# Replacements in a minibinder designed against a DUF6950 family protein

The target was a DUF6950 family protein from *Euryhalocaulis caribicus*.

Target sequence: MKRREDWEQRLHAWHRETLNVPHDWGRNNCAFRAAGAIKAMTGEDLAKGFRVKVRSKKGFTKLMRDEGWDTLEDIADAFLTRTERPLRGDLVMLEGPNGDFFGIKVGKTAVGPTQRGLEHVSMLQMKAAWRVGENA

Starting binder sequence: SEFLSSEKVDELMNIIGKIAQDEEGKEIAAELLRELKERASKEDLLDALFDNKYFQQNKDSDEFLNIILE

Backbone model:
Amino acid sequence: MKRREDWEQRLHAWHRETLNVPHDWGRNNCAFRAAGAIKAMTGEDLAKGFRVKVRSKKGFTKLMRDEGWDTLEDIADAFLTRTERPLRGDLVMLEGPNGDFFGIKVGKTAVGPTQRGLEHVSMLQMKAAWRVGENA
Amino acid sequence: SEFLSSEKVDELMNIIGKIAQDEEGKEIAAELLRELKERASKEDLLDALFDNKYFQQNKDSDEFLNIILE
Repeated sequence: MKRREDWEQRLHAWHRETLNVPHDWGRNNCAFRAAGAIKAMTGEDLAKGFRVKVRSKKGFTKLMRDEGWDTLEDIADAFLTRTERPLRGDLVMLEGPNGDFFGIKVGKTAVGPTQRGLEHVSMLQMKAAWRVGENA
Repeated sequence: SEFLSSEKVDELMNIIGKIAQDEEGKEIAAELLRELKERASKEDLLDALFDNKYFQQNKDSDEFLNIILE
């Protein structure tokens, strides 16, 4: 997949539009939220086909089991290539007090879901990263 | 001329973002950003804009992003 020519504007718009959208295991979990950012930048929805199968935390856990994914990292590995040097717009795995979650690198920080919506998280909490787009 | 450090760019962009929160301050904030462009790298400006909640909360922040990307 490739980033759109205006991917910075689309990432910025995605961030503003989702800033206060609350976490929801059925429609706005950390994986589907990250897939939304990737869709904004590339036009490709990596969560297409999975969104209809997930309505709850149990539904998300079942999806992971059915696909053979043990961790969130396994999900990202299925669709994207790892990088040791994430750039703006890349997918990252961040370590938090309640476990690992996906975020998007936006600058010196990443944005990821918290209890209150999207918040900035230090890249010092990054444990893995994946390249979004061949032309990044 | 010598570019400002990324830390100084962050500080100035935070000030610009606060000024831009008010309708009366938006034109002044845009002028300040254009001056800052003369003294800062594009990557530092993009980092500062994307890291800064004042720009993300402002519906008119697309104008500031477009100024940086010009």

All structures and binding changes described here were computational predictions, not experimental observations.

## 1. D47A and L65M

Together, D47A and L65M were expected to hurt binding severely. In the starting binder, Asp47 in helix 3 formed a salt bridge with target Arg88, while Leu65 in helix 5 rested against target Gln9 and His12. Alanine cannot supply that charge, but the variant could not be placed reliably on the target, so its contacts remained unknown.

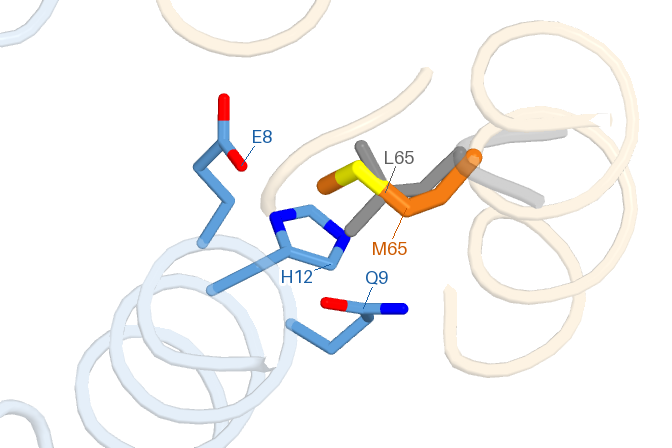
L65M near target Glu8, Gln9 and His12, with the old side chain gray, the new one orange and target residues blue. Throughout, dashed lines are the polar contacts of just the one model drawn; the text counts only contacts that most of the models share.

## 2. F50Y and L69I

The pair F50Y and L69I was expected to hurt. Binder Phe50, in helix 3, had nestled among target Glu8, Leu11, His12, Arg88 and Val106. Tyrosine hydrogen-bonded to the backbone of target His12 and shifted toward His15 and Val111, away from Glu8, Leu11 and Arg88, perhaps to accommodate its hydroxyl. In binder helix 5, Ile69 kept leucine's contact with target Glu8 but lost Gln9.

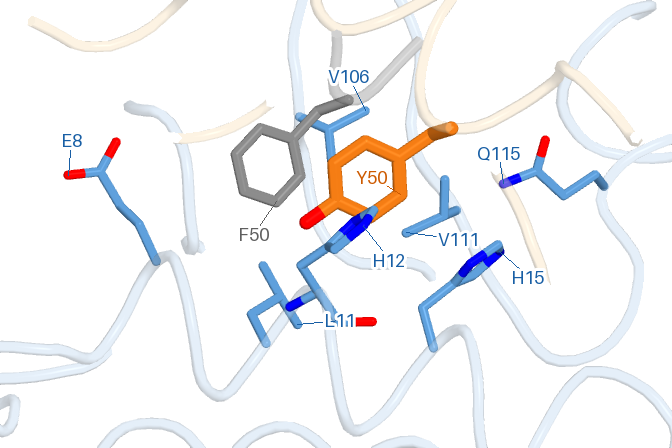
F50Y among target Glu8, Leu11, His12, His15, Val106 and Val111.

## 3. D10S and D47P

Predicted binding was also hurt by D10S with D47P. Binder Asp10, in helix 1, had paired with target Lys108, whereas Ser10 found no lasting partner. Pro47 lay against target Val106 and Gly107 without the Arg88 salt bridge. Removing acids opposite these basic residues was a plausible cause, although proline may also have strained helix 3.

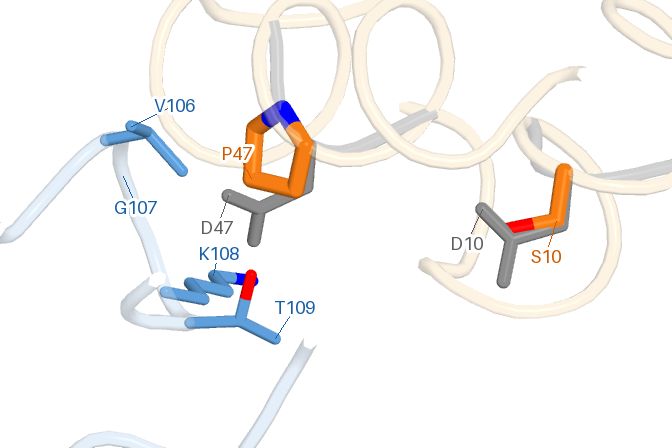
D47P and D10S near target Val106, Gly107, Lys108 and Thr109, with the old binder overlaid on the new pose.

## 4. F50D and D51V

Combining F50D with D51V was expected to hurt greatly. Binder Asp51, in helix 3, had hydrogen-bonded to the backbone of target Lys108 and Thr109 and to the Thr109 side chain. Valine cannot make those bonds, and Asp50 put a charge where an aromatic ring had been. No dependable binding arrangement emerged to test either explanation.

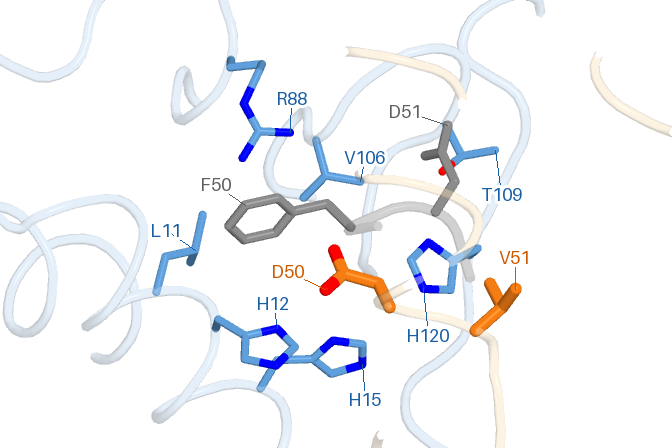
F50D and D51V with target Leu11, His12, Arg88, Val106 and Thr109.

## 5. D51T and N58E

A large predicted loss followed D51T and N58E. Binder Thr51 touched target His120 and made none of aspartate's hydrogen bonds, and the salt bridges from binder Asp10, Glu43 and Asp47 to target Lys108 or Arg88 disappeared. Binder loop position 58 only grazed target Arg16 in either form, making position 51 the likelier cause.

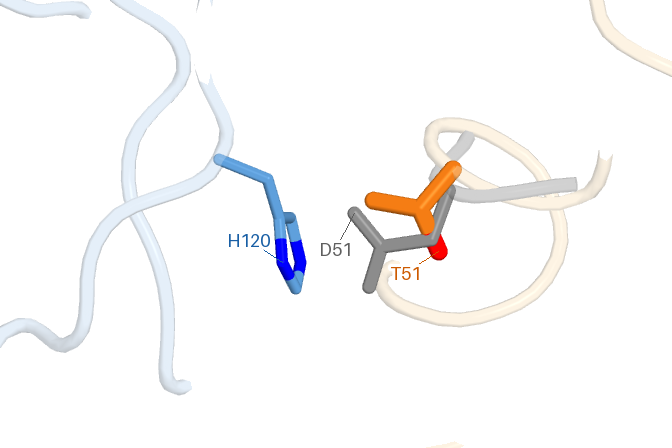
D51T beside target His120, with the old binder overlaid on the new pose.

## 6. F50I and D51T

F50I with D51T was likewise expected to hurt badly. Binder Ile50 reached only target His15 and Val106, and Thr51 again turned to target His120. The salt bridges to target Arg88 were lost as well. These branched side chains apparently reproduced neither the ring's broad packing nor the carboxylate's hydrogen bonding.

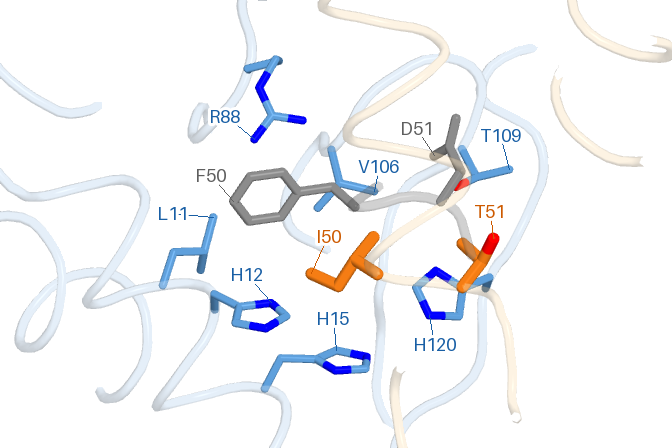
F50I and D51T with target Leu11, His12, His15, Val106, Thr109 and His120.

## 7. E7L and Q56N

E7L and Q56N left predicted binding essentially unchanged. In binder helix 4, Gln56 had hydrogen-bonded to target His12 and His15. The shorter Asn56 kept His15 and exchanged His12 for His120, possibly an even trade. Binder Glu7 had only brushed target Lys108, so leucine had little to lose there. The starting binder remained the working design.

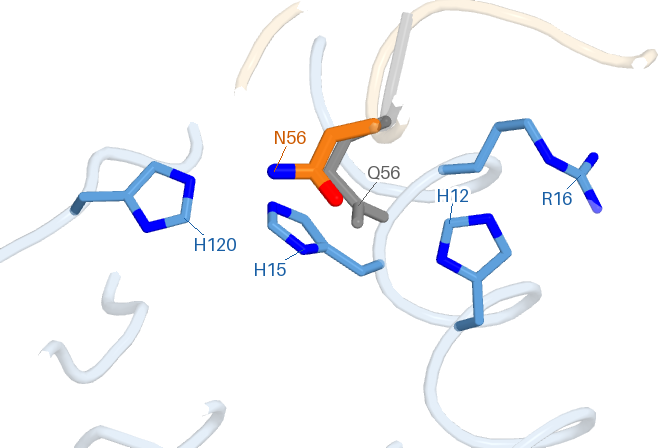
Q56N among target His12, His15, Arg16 and His120.

## 8. D47E and K59Q

The replacements D47E and K59Q were expected to hurt substantially. Binder loop residue Lys59 had made only marginal contact with target Arg16, whereas Asp47 had held target Arg88. Glutamate preserves the charge with a longer reach, so geometry may have mattered, but the modelled complex was too uncertain to show this.

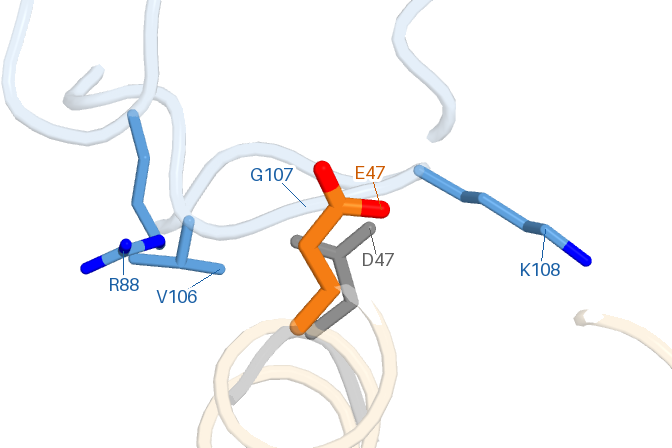
D47E near target Arg88, Val106, Gly107 and Lys108.

## 9. L49S and S61Y

For L49S with S61Y, the prediction was that binding would be badly hurt. Binder Ser61, in helix 5, had hydrogen-bonded to target His12, which binder Leu49 scarcely reached. Tyrosine may have been too bulky, or losing leucine may have loosened the binder's fold. The variant had no trustworthy placement.

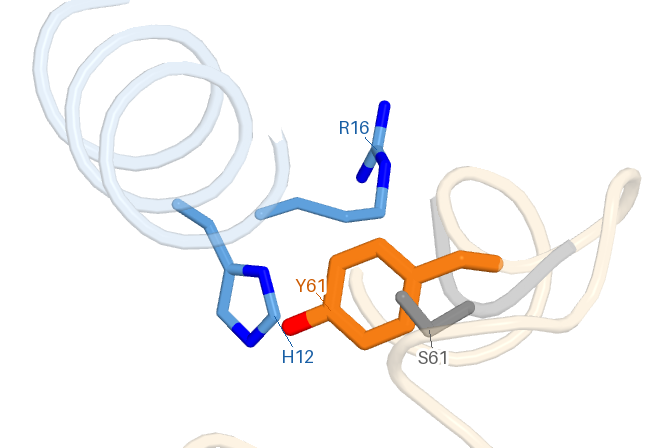
S61Y beside target His12 and Arg16.

## 10. L49K and S61D

L49K and S61D were expected to hurt heavily. Both introduced charges near target His12, in place of a hydrophobic leucine and a small hydrogen-bonding serine. The binder again could not be positioned with confidence, and because the same positions had changed together, their effects stayed entangled.

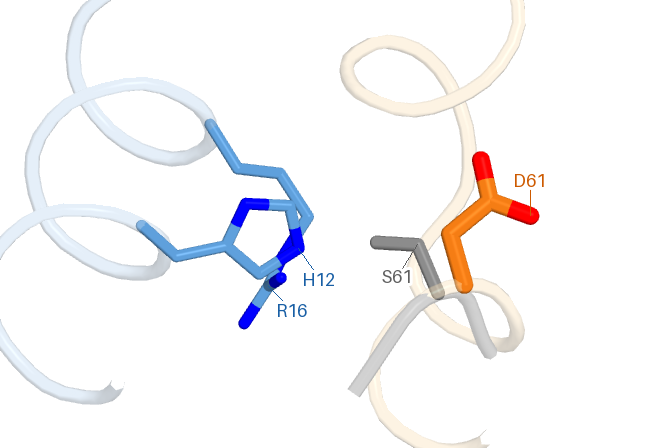
S61D beside target His12 and Arg16.

## 11. K59P and D62F

K59P with D62F was expected to help. In binder helix 5, Asp62 had formed a salt bridge with target Arg16; Phe62 instead lay against target His12 and Ala13. The backbone of binder Gln56 gained a hydrogen bond to target Arg16. Pro59 remained peripheral but may have stiffened the binder's loop, so either replacement could have contributed. This variant became the working design.

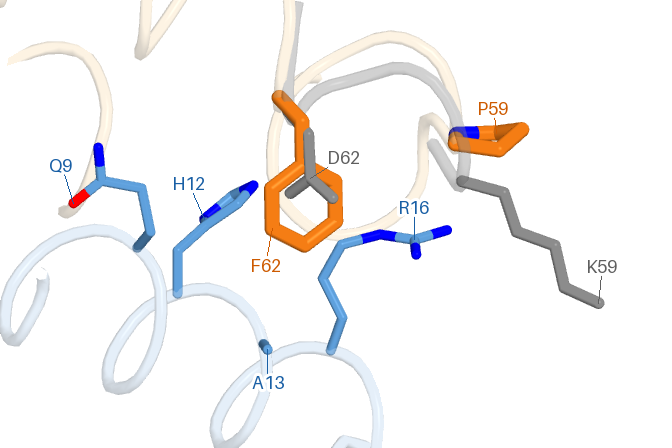
D62F and K59P near target Gln9, His12, Ala13 and Arg16.

## 12. F62G and E63K

Little predicted change resulted from F62G and E63K. Glycine gave up the ring's packing on target His12 and Ala13, while binder position 63 stayed clear of the target. Binder Asn66 gained a hydrogen bond to target Gln9, which may have compensated. The ring thus appeared dispensable, although the working design retained it.

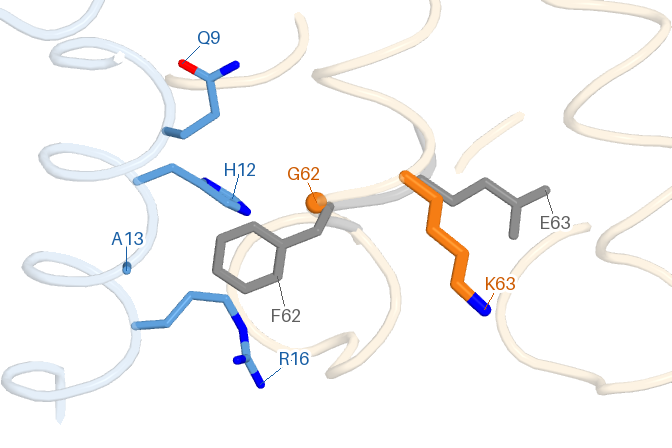
F62G and E63K near target Gln9, His12, Ala13 and Arg16.

## 13. F50Y and S61E

Pairing F50Y with S61E was expected to hurt severely. Both binder positions had contacted target His12, through Phe50's packing and Ser61's hydrogen bond. The added hydroxyl and the longer, charged glutamate may have crowded that histidine, though no reliable complex was obtained.

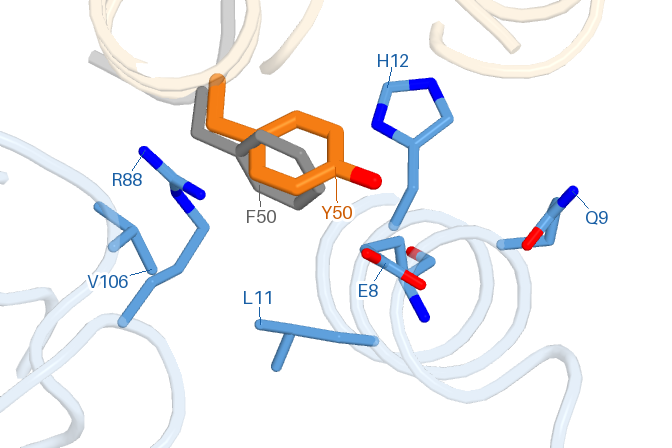
F50Y near target Glu8, Leu11, His12, Arg88 and Val106, with the variant overlaid on the earlier design's pose.

## 14. D51E and P59A

D51E and P59A were expected to hurt greatly. Binder Glu51 kept the hydrogen bonds to the backbone of target Lys108 and Thr109 and reached His120, but lost the bond to the Thr109 side chain. Binder Glu43 lost its backbone bond to target Arg88. Ala59, like proline, hardly met target Arg16. These modest changes did not fully explain so large a loss.

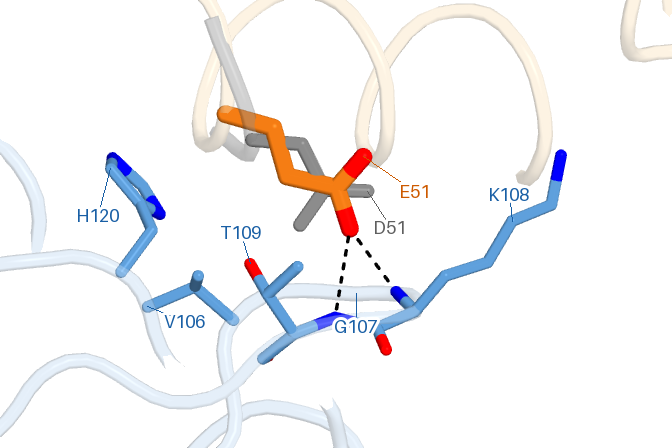
D51E with target Gly107, Lys108, Thr109 and His120.

## 15. D47E and F50W

Binding was expected to be hurt by D47E with F50W. Binder Glu47 stayed against target Gly107 but, despite its charge, did not pair with Arg88. Trp50 gained target His15, Val111 and a backbone hydrogen bond to His120, while leaving Glu8 and Arg88. The new contacts seemed not to repay the weakened hold on that arginine.

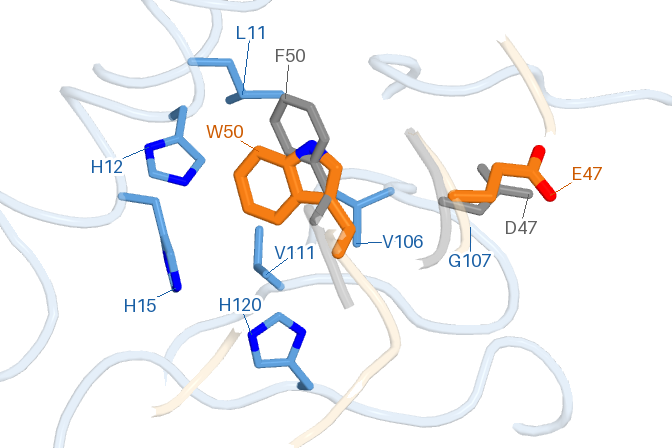
F50W and D47E with target Leu11, His12, His15, Val106, Gly107, Val111 and His120.

## 16. D47T and D51A

D47T and D51A brought a steep predicted decline. Binder Thr47 hydrogen-bonded to the backbone of target Lys108 and touched Thr109, while Ala51 contacted only target His120. The salt bridges to target Arg88 and Lys108 were lost, suggesting that helix 3 had slipped without its aspartates.

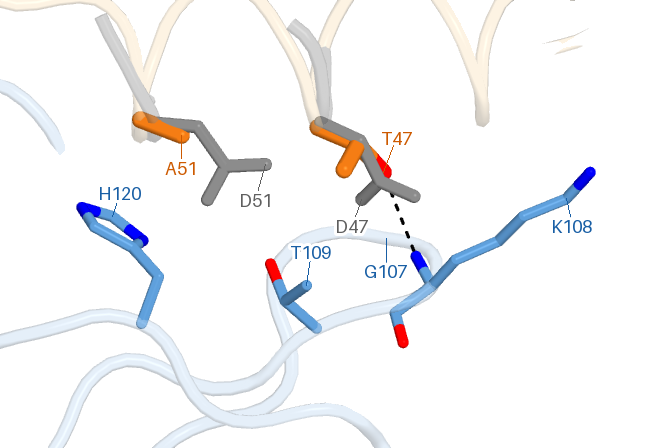
D51A and D47T near target Gly107, Lys108, Thr109 and His120, with the old binder overlaid on the new pose.

## 17. R39V and Q56I

R39V and Q56I were together expected to help. Binder Ile56 gave up glutamine's hydrogen bonds to target His12 and His15, but packed against His15 and Leu19 and kept its backbone bond to Arg16. Binder Gln57 and Phe62 also engaged target Arg16, and binder Asn66 bonded to target Gln9. Position 39, in binder helix 2, made no lasting contact in either form, so hydrophobic packing at position 56 was the likelier source of the gain. Both replacements entered the working design.

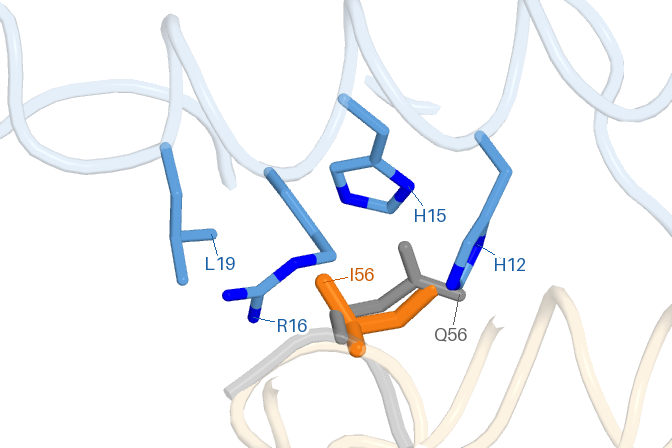
Q56I among target His12, His15, Arg16 and Leu19.

## 18. L65A and N66Q

The combination of L65A and N66Q was expected to hurt. Binder Ala65 was too short to preserve leucine's packing on target Gln9 and His12, and Gln66 lost asparagine's hydrogen bond to target Gln9. Binder Ser6 and Asp10 also released target Lys108. A looser fit along helix 5 probably contributed.

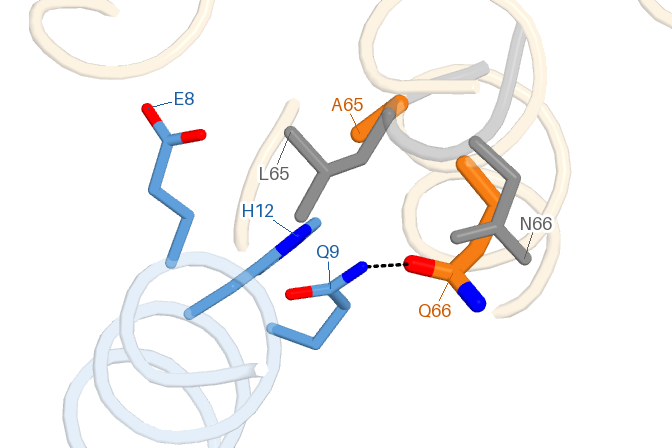
L65A and N66Q near target Glu8, Gln9 and His12.

## 19. D47S and I56S

D47S with I56S was expected to hurt considerably. The serines removed the binder's charge opposite target Arg88 and its hydrophobic side chain against target His15 and Leu19. No credible binding arrangement remained, and the loss could not be apportioned between them.

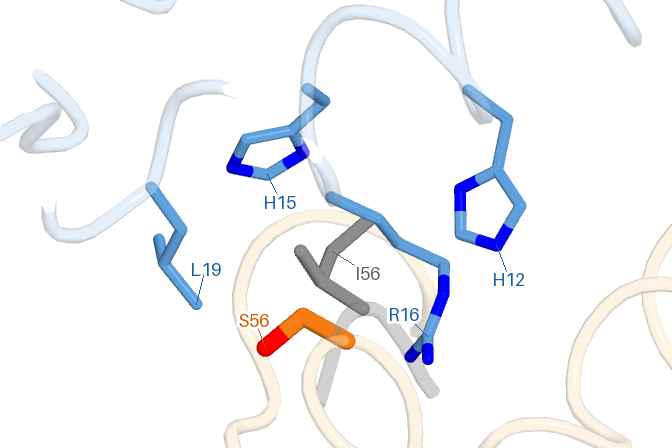
I56S near target His12, His15, Arg16 and Leu19.

## The final design and the target's preferences

The best design was variant 17, carrying R39V, Q56I, K59P and D62F. Its interface was modelled with confidence, and its predicted binding was far better than that of the starting binder.

Final binder sequence: SEFLSSEKVDELMNIIGKIAQDEEGKEIAAELLRELKEVASKEDLLDALFDNKYFIQNPDSFEFLNIILE

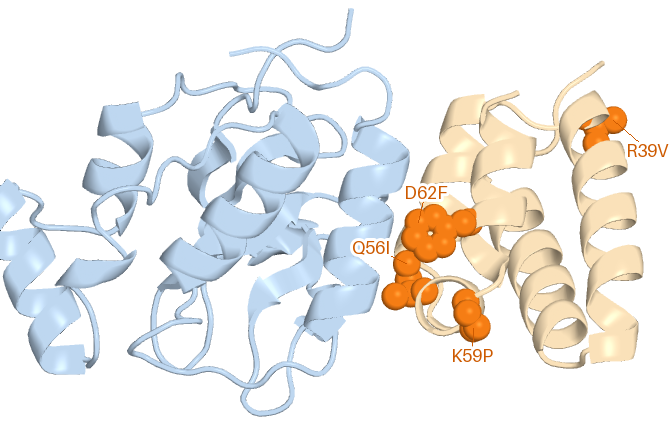
The final complex, with the target pale blue, the binder pale orange and side chains that differ from the start as orange spheres.

Because replacements always came in pairs, preferences at individual positions were inferences. The predictions favored keeping binder helix 3 anchored by Asp47 against target Arg88, Phe50 between target Leu11, His12 and Val106, and Asp51 bonded to the target loop at Lys108 and Thr109. Every variant altering one of these fared worse, even with glutamate for aspartate or another aromatic ring for phenylalanine. Binder Glu43 and Asp10 added acidic partners for target Arg88 and Lys108, respectively.

Along the target's helical face, the predictions favored hydrophobic Ile56 against target His15 and Leu19, a small Ser61 bonded to target His12, and Leu65 and Asn66 beside target Gln9. Binder position 62 was more permissive, accepting phenylalanine or glycine alongside Pro59. The changes to avoid were resizing or neutralizing the helix 3 aspartates, replacing Phe50, placing bulk or charge at position 61, and shortening Leu65.